# A nanobody on a relaxase domain, one change at a time

What is the target? It is a relaxase/mobilization nuclease domain-containing protein from Gammaproteobacteria, and the sequence used may be a single domain of it. Relaxases nick DNA so that it can pass from one bacterium to another.

Target sequence: MDYLLNKPDDTAQILQGDPRLSQSIADSLYFNNTYTAGCLSFEESDLPEIQKREIMARFEKAMFAGLEPEQYNIAWVQHTDKGRLELNFVIPNVEMTSGKRLQP

What is the binder at the outset? It is a nanobody of 116 residues, numbered here straight along the chain rather than by an antibody scheme.

Starting design: QVQLQESGGGLVQAGGSLRLSCAASGNTFSTNLVGWYRQAPGKEREFVAGIVDDLTAYADSVKGRFTISRDNAKNTVYLQMNSLKPEDTAVYYCAAGRAFFRMDYWGQGTQVTVSS

The two are predicted to dock like this:
Amino acid sequence: MDYLLNKPDDTAQILQGDPRLSQSIADSLYFNNTYTAGCLSFEESDLPEIQKREIMARFEKAMFAGLEPEQYNIAWVQHTDKGRLELNFVIPNVEMTSGKRLQP
Amino acid sequence: QVQLQESGGGLVQAGGSLRLSCAASGNTFSTNLVGWYRQAPGKEREFVAGIVDDLTAYADSVKGRFTISRDNAKNTVYLQMNSLKPEDTAVYYCAAGRAFFRMDYWGQGTQVTVSS
């Protein structure tokens, strides 16, 4: 989690969710591979904020189709420190209402 | 019904490259969302990369090294794997469906072995 948030020059920005909450949820899990972390990569250095919100919503639909919002947890952190936009996500691998593993 | 067939696996030295292919056949209408997953011996299966429409996503462990792409004319999705490391050794699976956390169709897998 610290890599996502501790970037020089304000190049890391929380866009949605709470990455520290997501880390706490993942740390509470008893099984292996407690979270999924990754990014959407772009050629552009940035995008309009409305477009970023639409992209995150489309990806969440692709990630969690068939689940209600209370069944999963996700946080988004933007990185721009490499000259290209990255939308980073972290997902605890748990179905939140049952506590059972959410398999990728 | 969709059938997925992976190919391109094999043995490669660390630092090397491989390209995996996932060819889809049958009713491919539902192959718009495709992902690559891997499972090493004794470990849980994990997400590697995914493609949906114009969006490409990568697990942190592979970003900057792997590239997913799609050729819709051939109903084939590719995973270009560069700068391979021994920890990339796994069976790689192609999957398609409605959600990356709920894939409907899976290939049989292709072994990738990276020697140090």

How does it sit? In the model, the second loop (CDR2) lies along a target strand, where the binder's T56, Y58 and D60 share backbone hydrogen bonds with the target's S41, C39 and A37. The binder's D54 forms a salt bridge with the target's R58. The third loop (CDR3) brings F100 and F101 onto a greasy patch that includes the target's F59, A62, M63, F64 and L102. At the edges, the binder's E44 pairs with the target's R101, and its K63 with the target's E86.

How far can this be trusted? The structures and the verdicts on binding are all computed, and none has been measured. Each variant below is compared with the incumbent, meaning the best design so far.

1. Does binding survive Y58->L in CDR2 together with F101->I in CDR3? No, it is predicted to be far weaker, and the incumbent stays. Before the changes, Y58 shares a backbone bond with the target's C39 and rests on S41, while F101 bonds to the backbone of M63 and covers M63, F64, I91, L102, Q103 and P104. Afterwards the model gives no reliable placement for either residue, so the contacts cannot say which change does the harm.

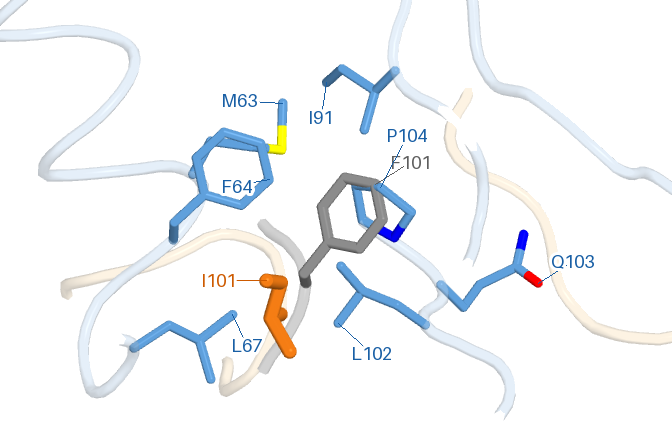
Close-up of F101->I, with the old side chain in gray, the new one in orange and target residues M63, F64, L67, I91, L102, Q103 and P104 in blue. Dashes in these pictures mark polar contacts in a single prediction; the discussion ignores those that don't recur across predictions.

2. Does the variant with N32->Y in CDR1 and R98->E, F101->I and M103->P in CDR3 weaken or strengthen the association with the target? It weakens it greatly, by prediction, and the incumbent stays. In the incumbent, N32 and M103 have no lasting contact with the target, R98 only grazes K61, A62 and A65, and F101 carries the real contact. None of the four new residues is placed reliably, so the blame cannot be divided among them.

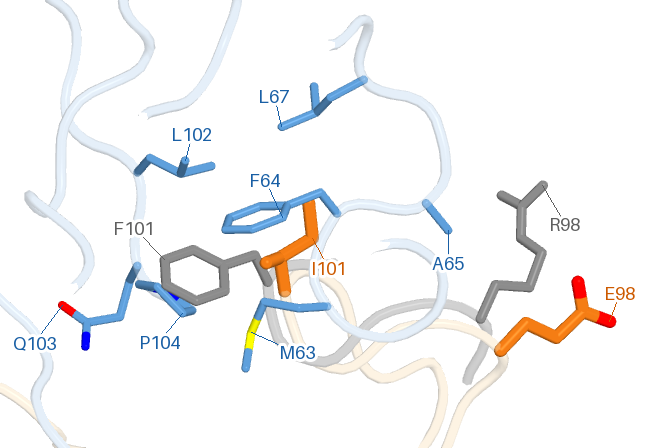
Close-up of R98->E and F101->I, with target residues including M63, A65, L102 and P104.

3. State whether L33->I, T56->M, A99->F and F101->V, made together, are favourable or unfavourable for binding. Unfavourable, and by a large predicted margin; the incumbent stays. Three of the new residues keep their partners: I33 still touches the target's A62, M56 still shares a backbone bond with S41, and F99 still touches A65. V101 does not, for it loses the backbone bond with M63 and keeps only P104. Valine is much smaller than phenylalanine, so poorer cover of the patch may contribute, though four changes came at once.

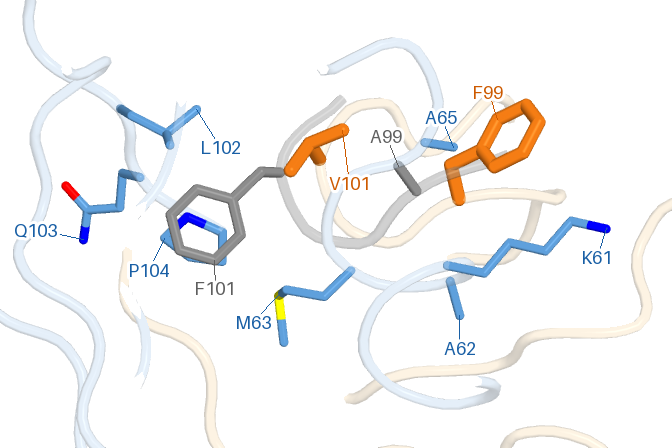
Close-up of A99->F and F101->V, with target residues including A62, M63, A65, L102 and P104.

4. Would the F100->V variant bind the target more weakly than the incumbent, or more strongly? Far more weakly, by prediction, so F100 stays. This CDR3 residue packs on the target's F59, A62 and M63 and shares a backbone bond with A62. V100 keeps that bond but touches only M63, and the neighbouring F101 loses its own backbone bond with M63. The likely reason is size: valine is too small to fill the space the ring held. Here a single change is on trial, so the result belongs to it.

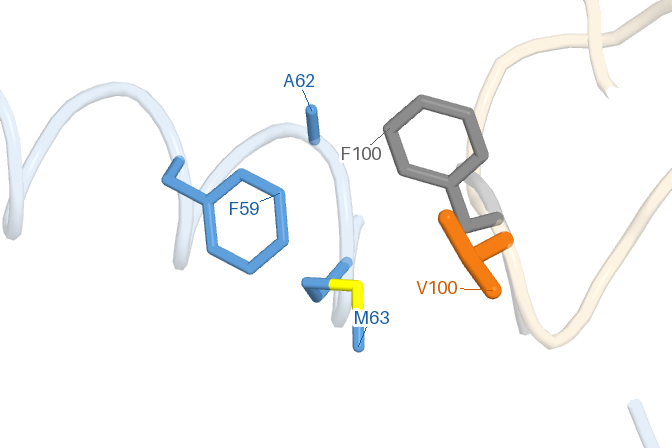
Close-up of F100->V, with target residues F59, A62 and M63.

5. Does binding survive L55->I in CDR2 with R98->K, F100->S and F101->M in CDR3? No, it is predicted to weaken plainly, and the incumbent stays. The binder also settles in a different place. I55 now lies on the target's V94, M96 and G99 instead of I55 and R58, K98 forms a salt bridge with E70, and S100 bonds to P69 and Y72. M101 finds no lasting partner. Small, polar serine is probably a poor fit for the greasy patch that F100 covered, but the four changes cannot be separated.

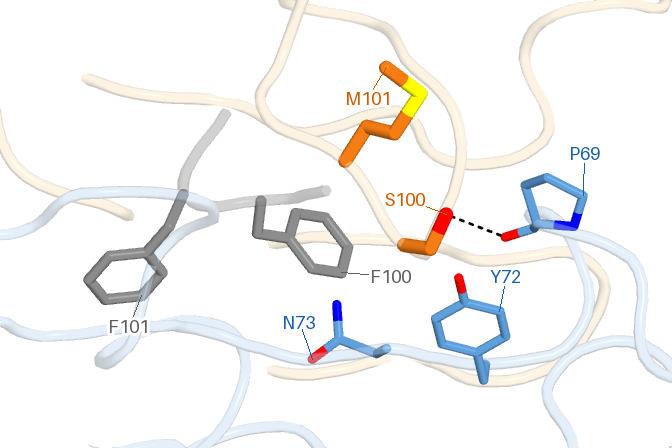
Close-up of F100->S and F101->M, with the old binder laid onto the new pose and target residues P69, Y72 and N73.

6. Does the Y58->I variant weaken or strengthen the association of the binder with the target? It strengthens it, by prediction, and I58 is carried forward in a new incumbent. The backbone bond between this CDR2 position and the target's C39 remains. The side chain's packing on S41 goes, as does a hydrogen bond from the binder's K63 to N88. The listed contacts show only losses, so they do not explain the gain. They do suggest that the tyrosine ring is not needed here.

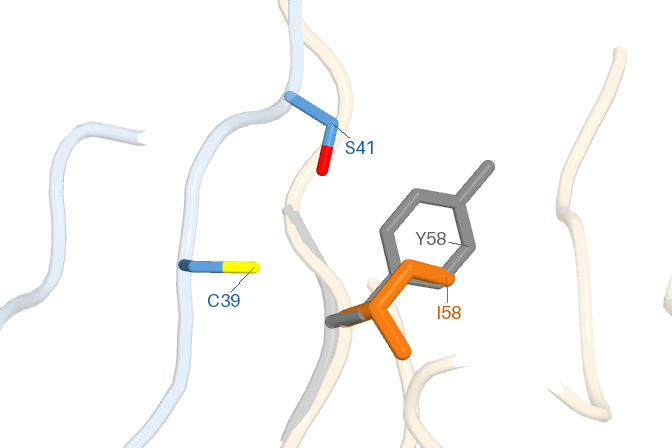
Close-up of Y58->I, with target residues C39 and S41.

7. State whether T56->K in CDR2 with R98->E in CDR3 is favourable or unfavourable for binding. Favourable, by prediction, and both changes are carried forward. Neither position does much at the interface before or after: residue 56 brushes the target's C39, L40 and S41, and residue 98 brushes A62 and A65. Elsewhere, the binder's E44 gains a contact with N32. Both changes alter charge, yet no new charge pair appears, so the source of the gain stays open, as does each change's share in it.

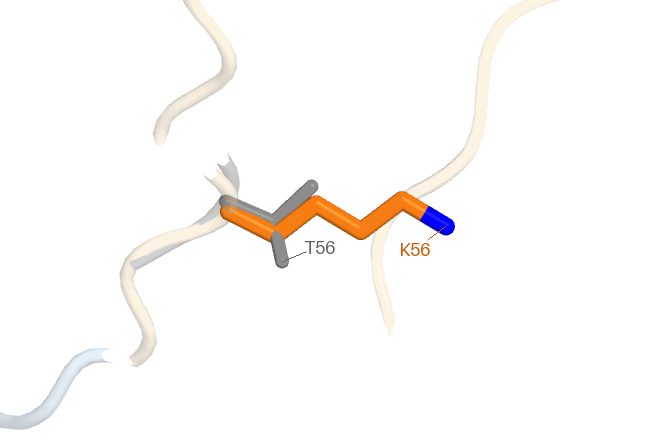
Close-up of T56->K, with no target residue close enough to be drawn.

8. Would the F101->Y variant bind the target more weakly than the incumbent, or more strongly? Probably neither; the prediction is roughly level, and F101 stays. Y101 keeps the backbone bond with the target's M63 and packs on F64, L67 and L102, while its side chain gains a hydrogen bond to the backbone of A65. In exchange, contact with I91, Q103 and P104 goes, E44 leaves N32 and N33, and R45 loses a bond to the backbone of P104. Tyrosine keeps an aromatic ring and adds a polar group, which may be why gains and losses balance.

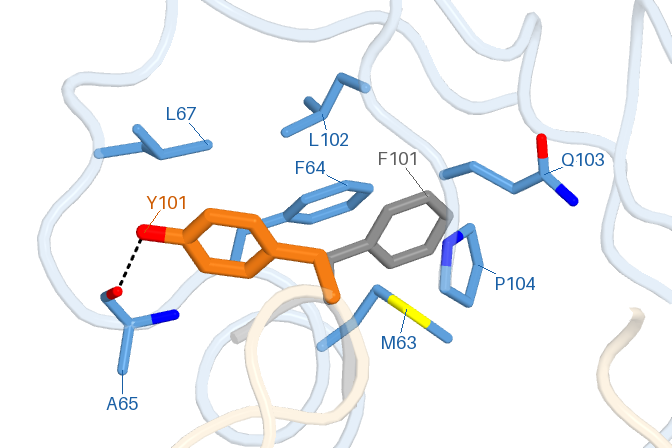
Close-up of F101->Y, with target residues including M63, F64, A65, L67 and L102.

9. Does binding survive F101->Q intact? No, it is predicted to weaken, and the incumbent stays. Q101 also bonds through its side chain to the backbone of the target's A65, but it packs only on F64 and loses the backbone bond with M63. The binder's K63 regains N88 and F100 regains F59, while E44 and R45 lose the same contacts as with Y101. Glutamine is polar and has no ring, so it probably makes a poor cover for a greasy patch.

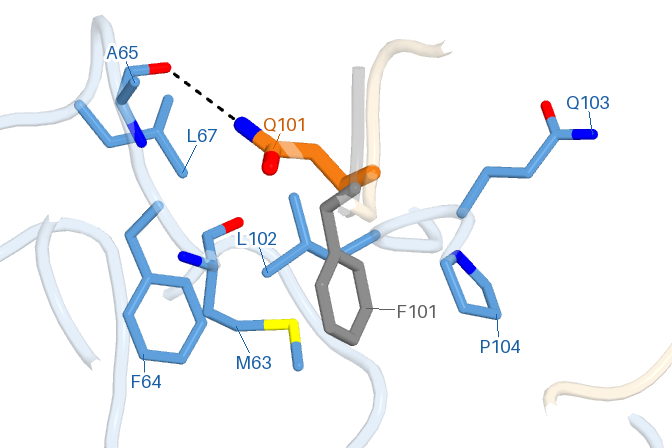
Close-up of F101->Q, with target residues including M63, F64, A65, L67 and L102.

10. Does the variant with I58->L and F101->I weaken or strengthen the association with the target? It does neither, by prediction, and the incumbent stays. L58 keeps the backbone bond with the target's C39. I101 keeps the one with M63 and still packs on M63, F64, L67, L102 and P104, probably because isoleucine, though smaller, is also greasy. The same two residues, L58 and I101, appear in the first variant, which lacks K56 and E98, so the verdict on them seems to depend on their surroundings.

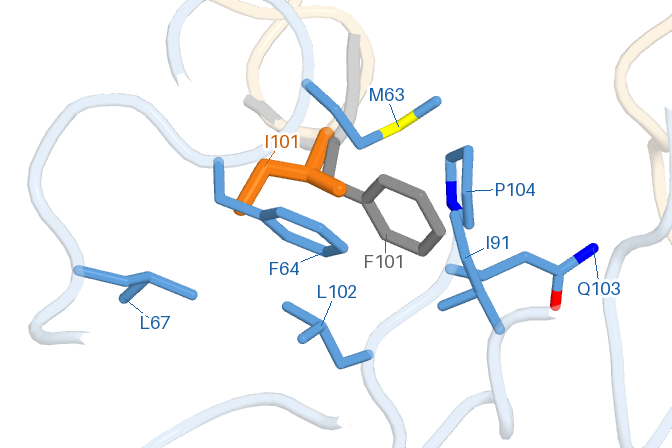
Close-up of F101->I, with target residues including M63, F64, L67, L102 and P104.

11. State whether D53->R in CDR2 with F101->S in CDR3 is favourable or unfavourable for binding. Unfavourable, with a large predicted loss, and the incumbent stays. In the incumbent, D53 forms a salt bridge with the target's R58, and F101 covers the patch around M63. The new residues have no reliable placement. Arginine would set positive charge against positive R58, and serine is small and polar, so either change could plausibly hurt.

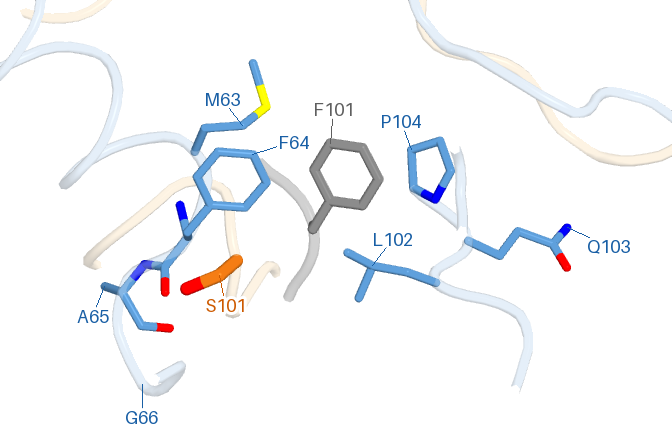
Close-up of F101->S, with the variant laid onto the earlier design's pose and target residues including M63, F64, A65 and L102.

12. Would the variant with L33->I, D53->S, L55->K and I58->G bind more weakly than the incumbent, or more strongly? Far more weakly, by prediction; the incumbent stays. The old residues touch the target's A62 (L33), pair with R58 (D53), pack on I55, R58 and F59 (L55) and bond to the backbone of C39 (I58). No reliable contacts replace them. Losing a negative charge and adding a positive one near R58 may well matter, but the four changes are not separated.

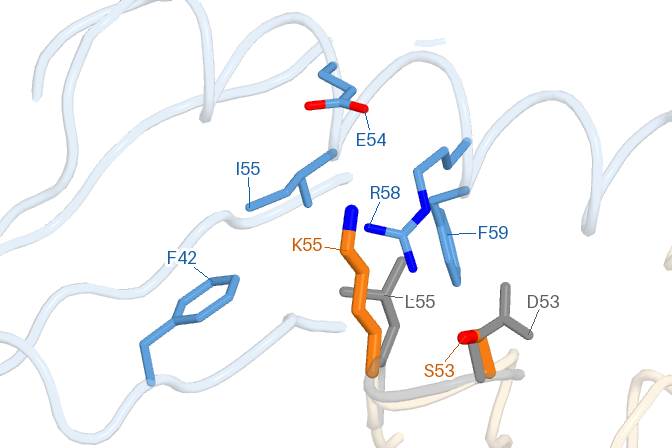
Close-up of D53->S and L55->K, with the variant laid onto the earlier design's pose and target residues including I55, R58 and F59.

13. Does binding survive L33->A in CDR1 with F101->H in CDR3? No, it is predicted to be far weaker, and the incumbent stays. L33 rests on the target's A62 and F101 on the patch from M63 to P104, and neither replacement is placed with confidence. Alanine is smaller than leucine and histidine more polar than phenylalanine, so a loss of greasy contact is a fair guess, with the shares unknown.

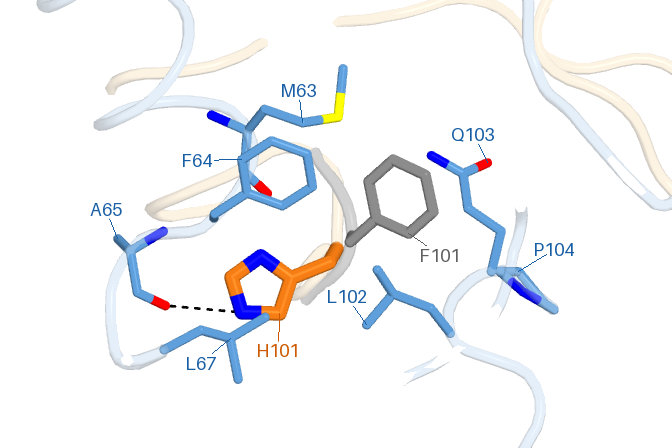
Close-up of F101->H, with target residues including M63, F64, A65, L102 and P104.

14. Does the variant with D53->L and I58->L, both in CDR2, weaken or strengthen the association with the target? It weakens it greatly, by prediction, and the incumbent stays. D53 gives up its salt bridge with the target's R58, and the model no longer places either residue reliably. L58 is tolerated in the tenth variant, so suspicion falls on D53->L, which removes a negative charge facing a positive one. That remains an inference, since the tenth variant also carries I101.

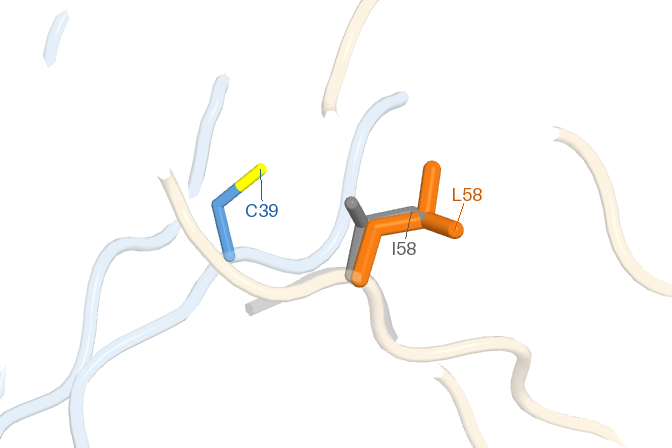
Close-up of I58->L, with target residue C39.

15. State whether L33->P in CDR1 with F100->L, F101->I and M103->P in CDR3 is favourable or unfavourable for binding. Favourable, by prediction, and all four changes are carried forward. P33 still rests on the target's A62. L100 and I101 keep their backbone bonds with A62 and M63, though L100 now packs only on M63, and I101 only on M63 and L102. P103 grazes P104. Elsewhere, E44 gains a hydrogen bond to Q103 and W106 packs on P104, while R45 loses its bond to the backbone of P104 and A99 leaves F64. With contacts both won and lost, the gain has no clear source, and no single change can claim it.

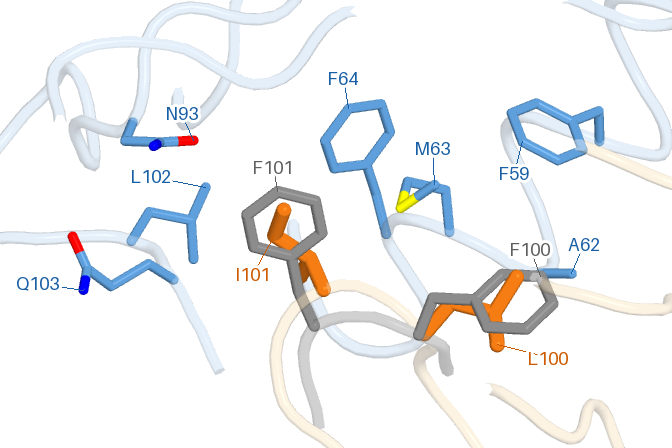
Close-up of F100->L and F101->I, with target residues including F59, A62, M63, F64 and L102.

16. Would the variant with D54->Y and A57->L, both in CDR2, bind more weakly than the incumbent, or more strongly? Far more weakly, by prediction, and the incumbent stays. D54 forms a salt bridge with the target's R58, whereas Y54 merely grazes I55 and R58. L57 keeps F59 and gains L40 but loses F89, and the binder's K63 ends up near K82, a like charge. The lost charge pair is a likely cause, though A57->L may share in it.

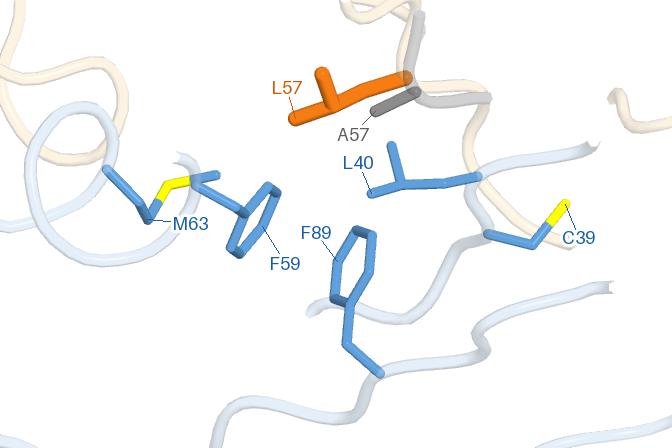
Close-up of A57->L, with target residues including L40, F59, M63 and F89.

Which design finishes as the overall best? It is the fifteenth variant, which differs from the starting design by L33->P, T56->K, Y58->I, R98->E, F100->L, F101->I and M103->P. It is predicted to bind far more strongly than the start, and its interface is modelled with confidence.

Final design: QVQLQESGGGLVQAGGSLRLSCAASGNTFSTNPVGWYRQAPGKEREFVAGIVDDLKAIADSVKGRFTISRDNAKNTVYLQMNSLKPEDTAVYYCAAGEALIRPDYWGQGTQVTVSS

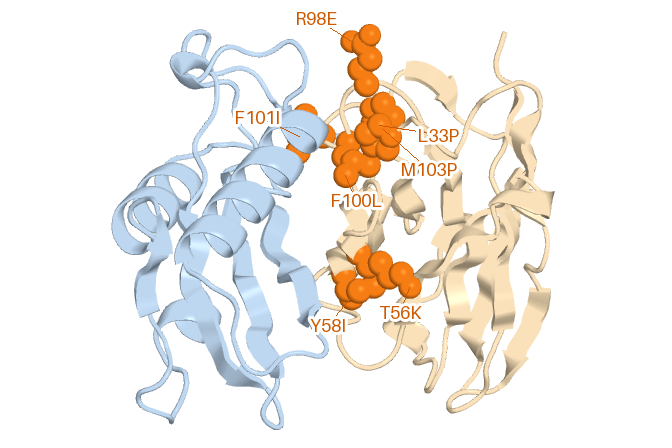
The whole final complex, with the target in pale blue, the binder in pale orange and the side chains that differ from the start as orange spheres.

What does this target want from a binder? The predictions favor greasy side chains at 100 and 101, over the patch around the target's A62, M63 and L102, with both backbone bonds kept. At 100, valine alone is costly, while leucine is accepted alongside other changes. At 101, phenylalanine, tyrosine and isoleucine can all serve, isoleucine only in some settings; glutamine alone weakens binding.

Where does charge matter? The predictions favor aspartate at 53 and 54, facing the target's R58. Every replacement tried there fares far worse, though always in company with another change. E44 facing R101 and K63 facing E86 are worth keeping too, although neither was tested by a change.

What of the other positions? At 58, isoleucine is favored over tyrosine, and the backbone bond with C39 seems worth preserving. Leucine at 55 covers I55, R58 and F59, and its replacements appear only in weaker combinations. Proline at 33 and 103, lysine at 56 and glutamate at 98 belong to the best design, but their separate worth is unknown.

What is best avoided? The predictions speak against positive charge near R58, small or polar residues on the greasy patch, and trust in any change judged only in company.